# Side-chain swaps in a nanobody against arsenate reductase

The target was arsenate reductase from Oxalobacteraceae, or possibly one domain of it: MNTDITIYHNPRCTKSREALALLEQYSAQNKLQLHVIDYQKTPLTLAQLQAIQSQLATTVSSMVRDNEAEYAELNLAQADDVALLDAIAAHPKLLQRPIVVYRNRAVIGRPPELVHALFD

The starting nanobody, numbered sequentially rather than by an antibody scheme, was: QVQLQESGGGLVQAGGSLRLSCTTSGFSRNVRLNSWFRQAPGEEREFVGAIRRRSGKTDYADSVKGRFTISRDNAKNTFYLQMNSLKTEDTAVYYCARIGLGQPGGFYIVWGQGTQVTVSS

Backbone model:
């Protein structure tokens, strides 16, 4: 089983920076590798988003930021799950962040301290 | 279904102490964290601290470290926030929260209704 921690990170987002700081502490204390992915520079594919959705075990709508201009412009309130994930792949700003993955489970770090639930 | 109820809020002078309680009723599945948050007027809700269900390890926001302590009584389905050396900037509505794993295994949060803490100078 992969024991690396992955964070899908936006450096301009306060909650994303706070989650990263918690993970840096945890990974150092436990000698785990931490992968930081700037998802706006390295956009996720549909397949990667589907895997994350499965690890989150939540609705696709919870993965989408509905306050971005693209949400309204693309009429995403009317979209099905695949269309929502396709939109995120095409428009990375739509992705809710941060997302933290550990041992095939994921959490959206809003609030950032939810990341603690992954490690107990 | 699951409900969290805070109690113990009130008015206290700076330098004083207060203990908040959070009692859970109803069915809770696979609890991972019990946590305290607070929200001052005009501000976003901020993390205060958490206690991990299995290990009992606690984590605190920097602004309260050394002054606040989280403890629990699992037999009573209650966890506590002991607040010492209170400052006027600790004035807020305090919320308890419970984070657990649901089926099919996603994390969920249940929030309490909030209790007011007012620290006067």

All structures and judgements of binding below were predicted by computation, and none was measured.

## The CDR2 rim and the CDR3 loop

The first step, Lys57→Arg in the binder's CDR2, left the ranking about where it had been. The lysine had only grazed the target's Gln29, whereas the arginine formed a hydrogen bond to it. A bond at the rim probably competes with water and adds little. The starting design remained the baseline.

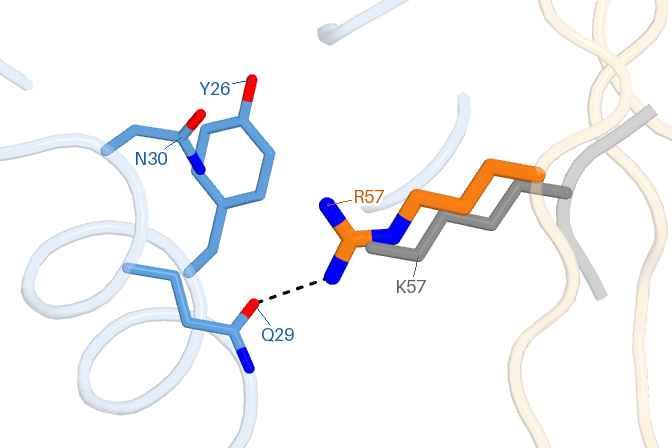
Lys57→Arg near target Tyr26, Gln29 and Asn30, with the old side chain in gray, the new one in orange and target residues in blue. Throughout, dashed lines are the polar contacts of just the one model drawn; the text follows the consensus of the predictions, so the two can differ.

Gly106→Ser, in CDR3, ranked worse. The glycine had lain lightly against Leu56 and Ala57 of the target, and the serine variant could not be placed with confidence. The loop may need glycine's small size or backbone freedom to approach this surface. Gly106 was retained.

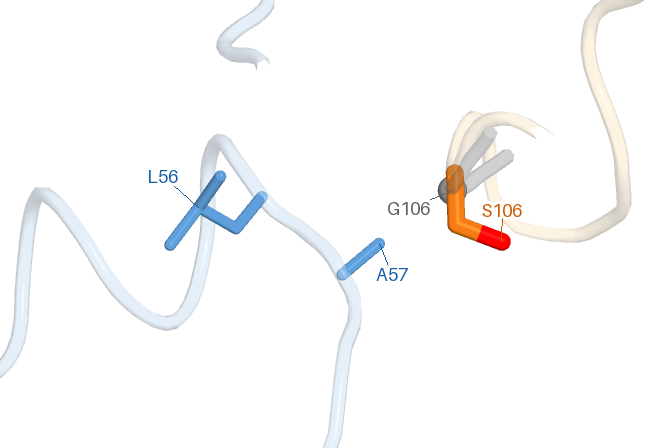
Gly106→Ser beside Leu56 and Ala57 of the target.

Gly102→Ser, earlier in the same loop, was also a predicted loss and was discarded. Gly102 had made no consistent contact with the target, and the variant had no reliable binding geometry, so contacts did not explain the result. An effect on the shape of the loop was one possibility.

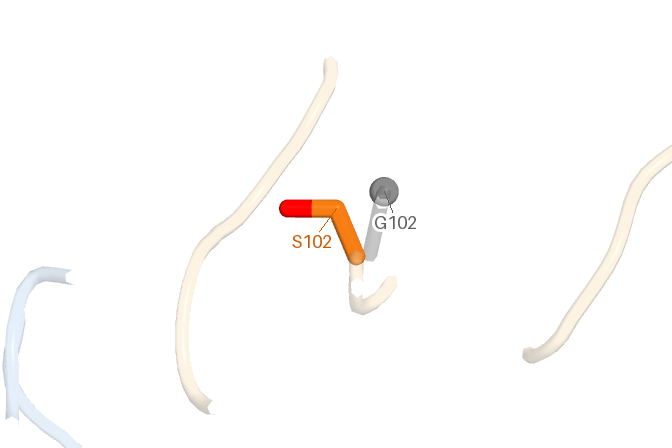
Gly102→Ser, with no target residue near enough to be drawn.

With Leu101→Ile, also in CDR3, the nanobody was predicted to bind more tightly. Leucine had scarcely reached the target's Arg105, while isoleucine packed against it. Since the two side chains are isomers, the benefit probably came from shape: branching nearer the backbone may have presented a better surface to the aliphatic stem of that arginine. The Ile101 design became the baseline.

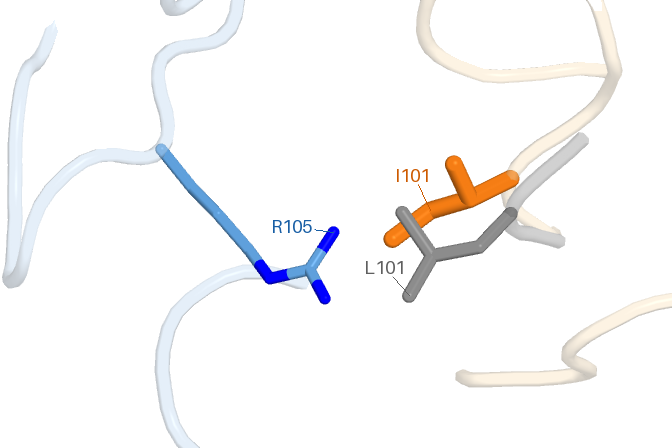
Leu101→Ile next to the target's Arg105.

## Around the target's C-terminal helix

Leu33→His, in CDR1, ranked far worse and was not kept. Leu33 had rested on His116 and Ala117 in the target's C-terminal helix, and with histidine there the complex could no longer be modelled confidently. A flat, polar ring was presumably a poor substitute for a compact aliphatic group on this patch.

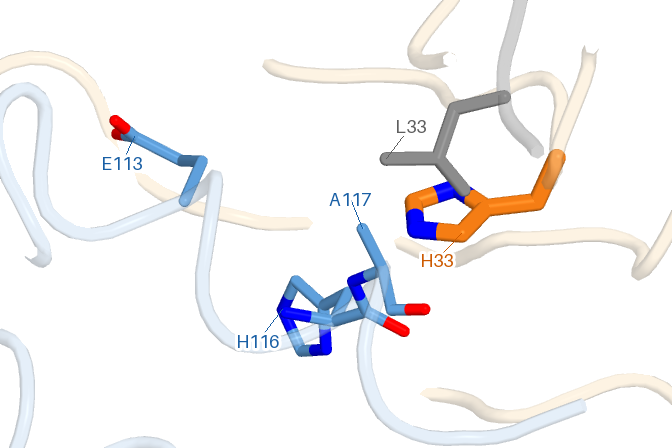
Leu33→His facing target Glu113, His116 and Ala117.

The next step combined Gly100→Ser with Ile101→Leu in CDR3, and predicted affinity was essentially unchanged. Binder position 100 had no persistent target contact as either residue, while the return to leucine reduced the packing on the target's Arg105 to a glancing touch. Given the earlier result at position 101, serine might have offset a loss, but it was never tested alone and the contacts showed no compensation. The baseline kept Gly100 and Ile101.

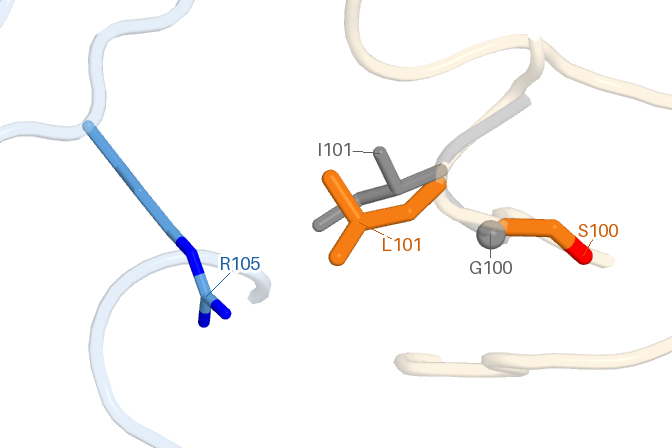
Gly100→Ser and Ile101→Leu, shown with target Arg105.

Pairing Arg52→His in CDR2 with Ile101→Leu lowered predicted affinity. In the baseline, Arg52 lay against the target's Asp120 and Ile101 against its Arg105; the variant's placement was uncertain. Histidine is shorter than arginine and mostly neutral, so it may have suited an acidic neighbor less well. Leucine at 101 could also have contributed, however, and neither swap was carried forward.

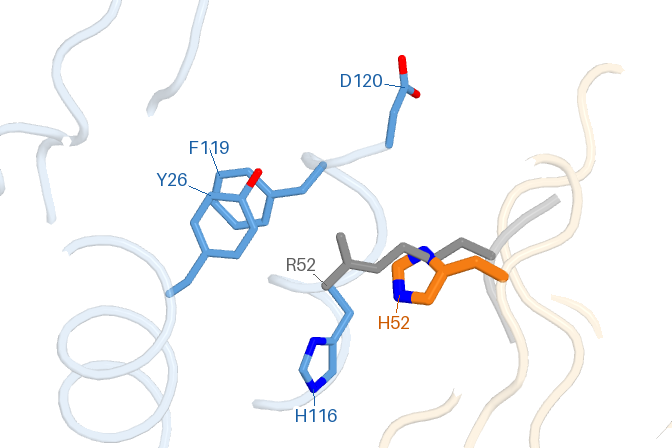
Arg52→His among the target's Tyr26, His116, Phe119 and Asp120.

Phe107→Met, in CDR3, ranked about level with the baseline. The phenylalanine had covered Val107, Ala117 and Leu118 of the target, a hydrophobic patch where a strand meets the helix. Methionine kept the contact with target Val107 and exchanged the other two for Leu114. Meanwhile the binder's Ile101 took up target Ala117 and Leu118, and its Arg52 gained a hydrogen bond to target His116. The patch thus stayed covered, which may explain the even result. Phe107 stayed in the baseline.

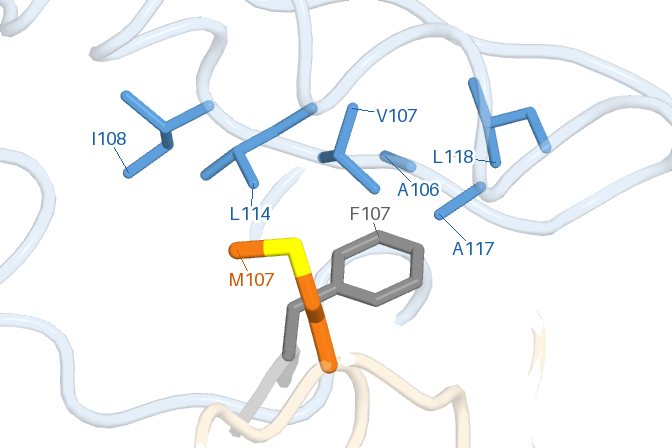
Phe107→Met against target Val107, Leu114, Ala117 and Leu118.

Leu33→Trp produced a large predicted loss. Where leucine had fitted against the target's His116 and Ala117, tryptophan gave no trustworthy arrangement of the two proteins. Taken with the histidine result, this suggested that the site accommodated rigid rings poorly, whether small and polar or large and mostly hydrophobic. Leu33 was again retained.

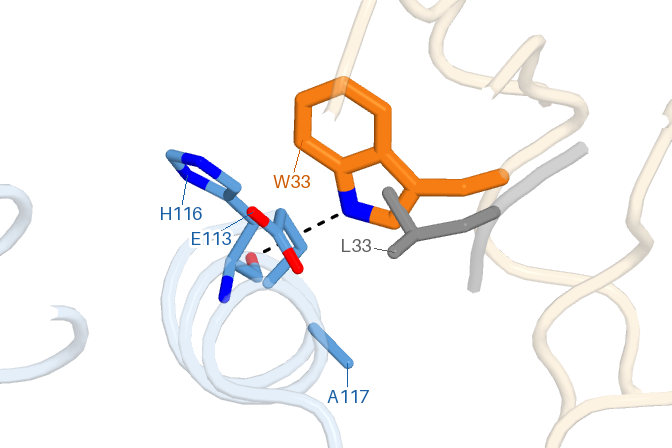
Leu33→Trp alongside Glu113, His116 and Ala117 of the target.

A variant carrying Arg32→Trp in CDR1 and Gly106→Met in CDR3 was predicted to bind far more weakly and was set aside. Arg32 had packed against the target's Ala117 and hydrogen-bonded to its backbone, although it also sat near the like charge of target Arg105. Gly106 had brushed target Leu56 and Ala57. No dependable complex emerged for the variant. Added bulk at either site could have been responsible, and the two effects could not be separated.

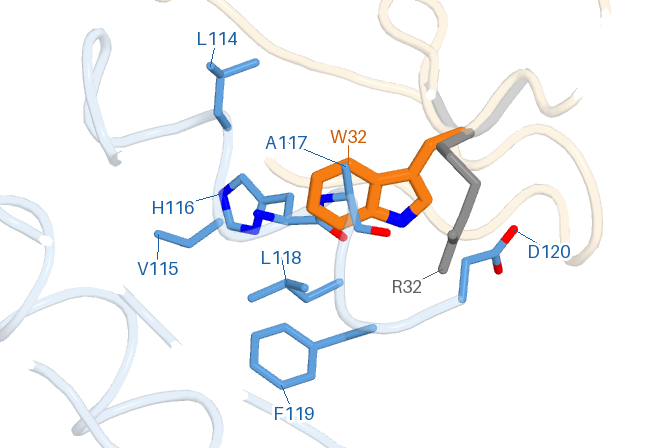
Arg32→Trp, with the variant superimposed on the earlier design's pose, near target residues Leu114 to Asp120.

Arg52→His together with Gly106→Arg likewise ranked far worse, leaving the baseline as it was. The old residues had met the target at Asp120 and, lightly, at Leu56 and Ala57, but the new model was too uncertain to assign contacts. Every variant that replaced Gly106 had ranked lower, consistent with a need for glycine there, although only the serine swap tested this alone. Histidine at 52 was never examined by itself.

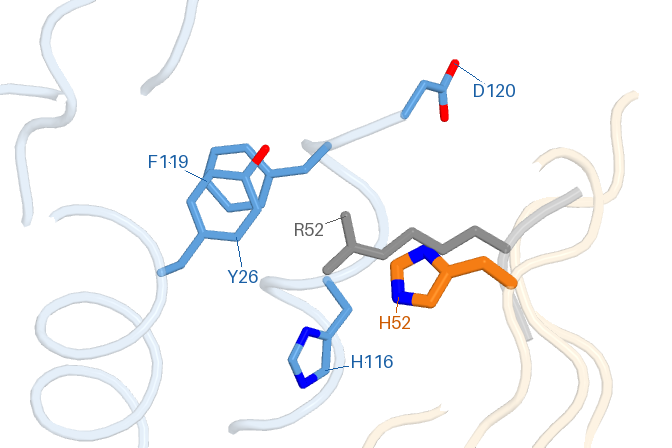
Arg52→His with target Tyr26, His116, Phe119 and Asp120 drawn around it.

## Where the helix meets the strand

Asn34→Asp in CDR1, combined with Phe107→Leu in CDR3, gave a predicted gain. Neither asparagine nor aspartate at 34 held a stable contact with the target. Leucine behaved much as methionine had, packing against target Val107 and Leu114 and giving up Ala117 and Leu118, while the binder's Arg52 again hydrogen-bonded to target His116. This step alone could not show which swap mattered. Both entered the baseline, joining Ile101.

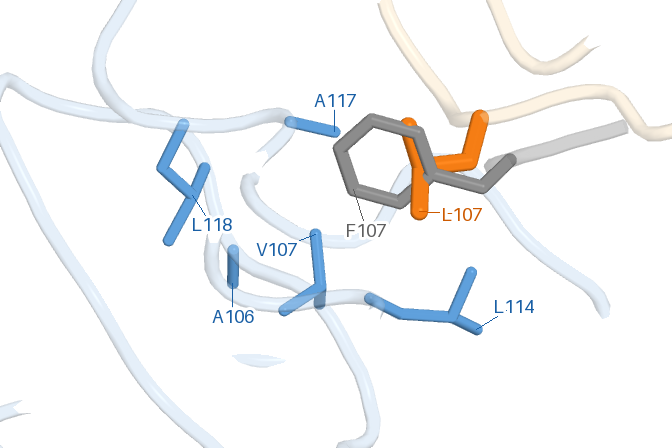
Phe107→Leu over the target's Val107, Leu114, Ala117 and Leu118.

Predicted affinity was lower after Arg32→Gln in CDR1 and Arg54→Gln in CDR2. Gln32 removed the positive charge near the target's Arg105 and still touched its Ala117, but lost the hydrogen bond to that residue's backbone. At binder position 54, a backbone hydrogen bond to target Asp120 gave way to a faint contact. The lost bonds may have outweighed any relief of repulsion, though the cost could not be assigned to either swap. Both were dropped.

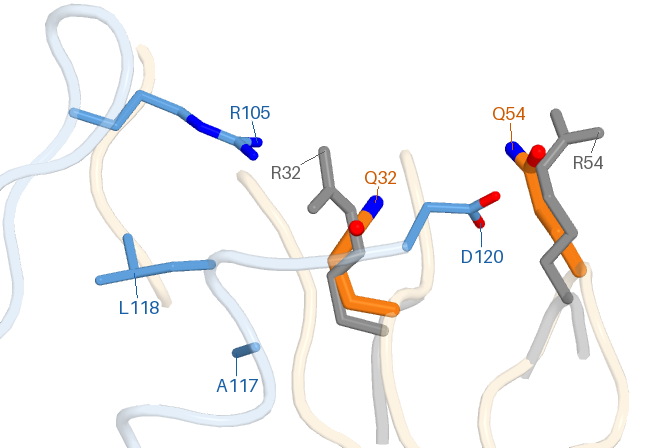
Arg32→Gln and Arg54→Gln near target Arg105, Ala117, Leu118 and Asp120.

Leu107→Phe, with Asp34 left in place, made no appreciable difference to the ranking. The ring contacted target Arg105, Val107, Ala117 and Leu118, where leucine had contacted Val107 and Leu114. In exchange, the binder's Arg52 lost its hydrogen bond to target His116, and its Ile109 came away from target Leu114. Because leucine and phenylalanine were nearly interchangeable here, Asp34 was the likelier source of the earlier gain, for reasons the contacts did not reveal. The baseline kept Leu107.

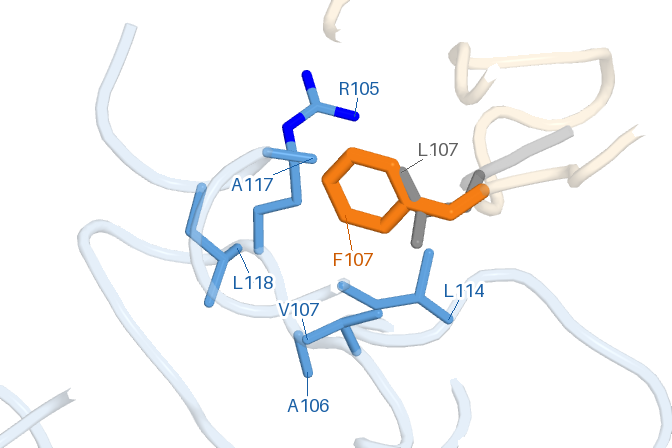
Leu107→Phe beside target Arg105, Val107, Leu114, Ala117 and Leu118.

With Arg32→Ser, the nanobody was predicted to bind far more tightly. Serine preserved both the packing on the target's Ala117 and the hydrogen bond to its backbone, without placing a positive charge near target Arg105. Elsewhere, the binder's Ile101 gained contact with target Ala117 and Leu118, and its Arg52 with target Phe119. Hydrogen bonds from binder Arg52 to target His116 and from binder Ser55 to target Asp120 were lost. A small, neutral residue plausibly relieved repulsion and let nearby loops settle against the helix. Glutamine and tryptophan had also removed the charge, but both were larger, glutamine had lost the backbone bond, and each had come with a second swap. Ser32 was adopted.

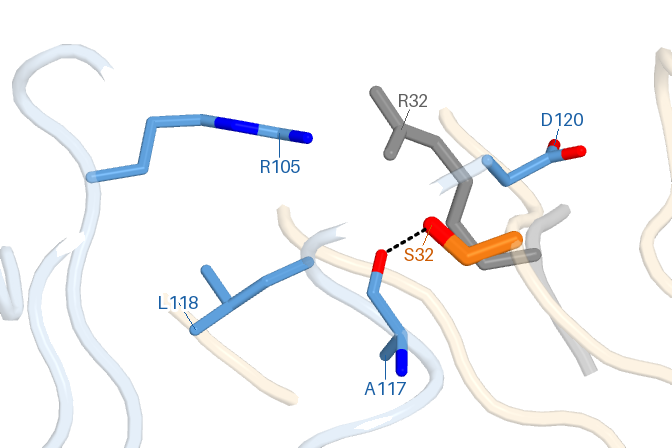
Arg32→Ser next to the target's Arg105, Ala117, Leu118 and Asp120.

## The interface as a whole

The best design carried Arg32→Ser, Asn34→Asp, Leu101→Ile and Phe107→Leu. It ranked far better than the start, and its interface was predicted with moderate confidence.

Its sequence was: QVQLQESGGGLVQAGGSLRLSCTTSGFSRNVSLDSWFRQAPGEEREFVGAIRRRSGKTDYADSVKGRFTISRDNAKNTFYLQMNSLKTEDTAVYYCARIGIGQPGGLYIVWGQGTQVTVSS

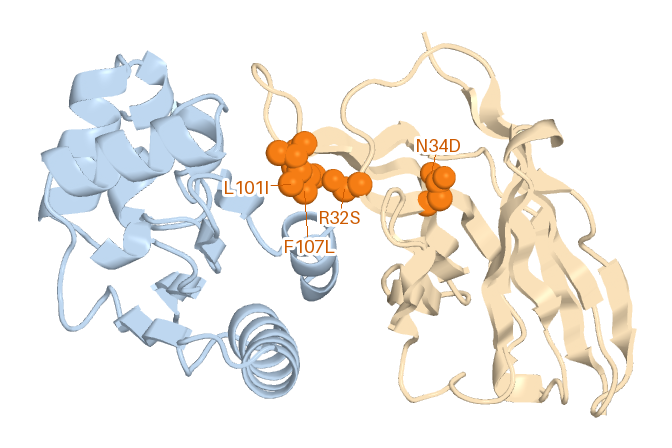
The whole final complex, with the target in pale blue, the binder in pale orange and side chains that differ from the start as orange spheres.

The predictions favored a binder that covered the target's C-terminal helix and adjoining strand with hydrophobic side chains. Binder Leu33 lay on target His116 and Ala117, Ile99 and Ile109 on target Leu114, and Ile101 across target Arg105, Val107, Ala117 and Leu118. Binder position 107 accepted leucine, methionine or phenylalanine. Position 32 did best with a small, neutral residue able to hydrogen-bond to the target backbone, and aspartate at 34 appeared to help indirectly.

Around this core, the binder's Arg52 rested on target Phe119 and Asp120, the backbones of Arg53 and Arg54 bonded to that aspartate, and those of Gly105 and Gly106 bonded to target Ala57. Framework residues Phe37, Phe47 and Glu44 met target Pro111, Glu113 and Lys15 respectively, the last through a salt bridge, but were never varied.

The predictions disfavored rings at binder position 33, serine in place of Gly102, replacement of Gly106 and a long, positive side chain at 32 near the target's Arg105. Less certainly, since the evidence came from paired swaps, they also argued against replacing the binder's Arg52 or Arg54.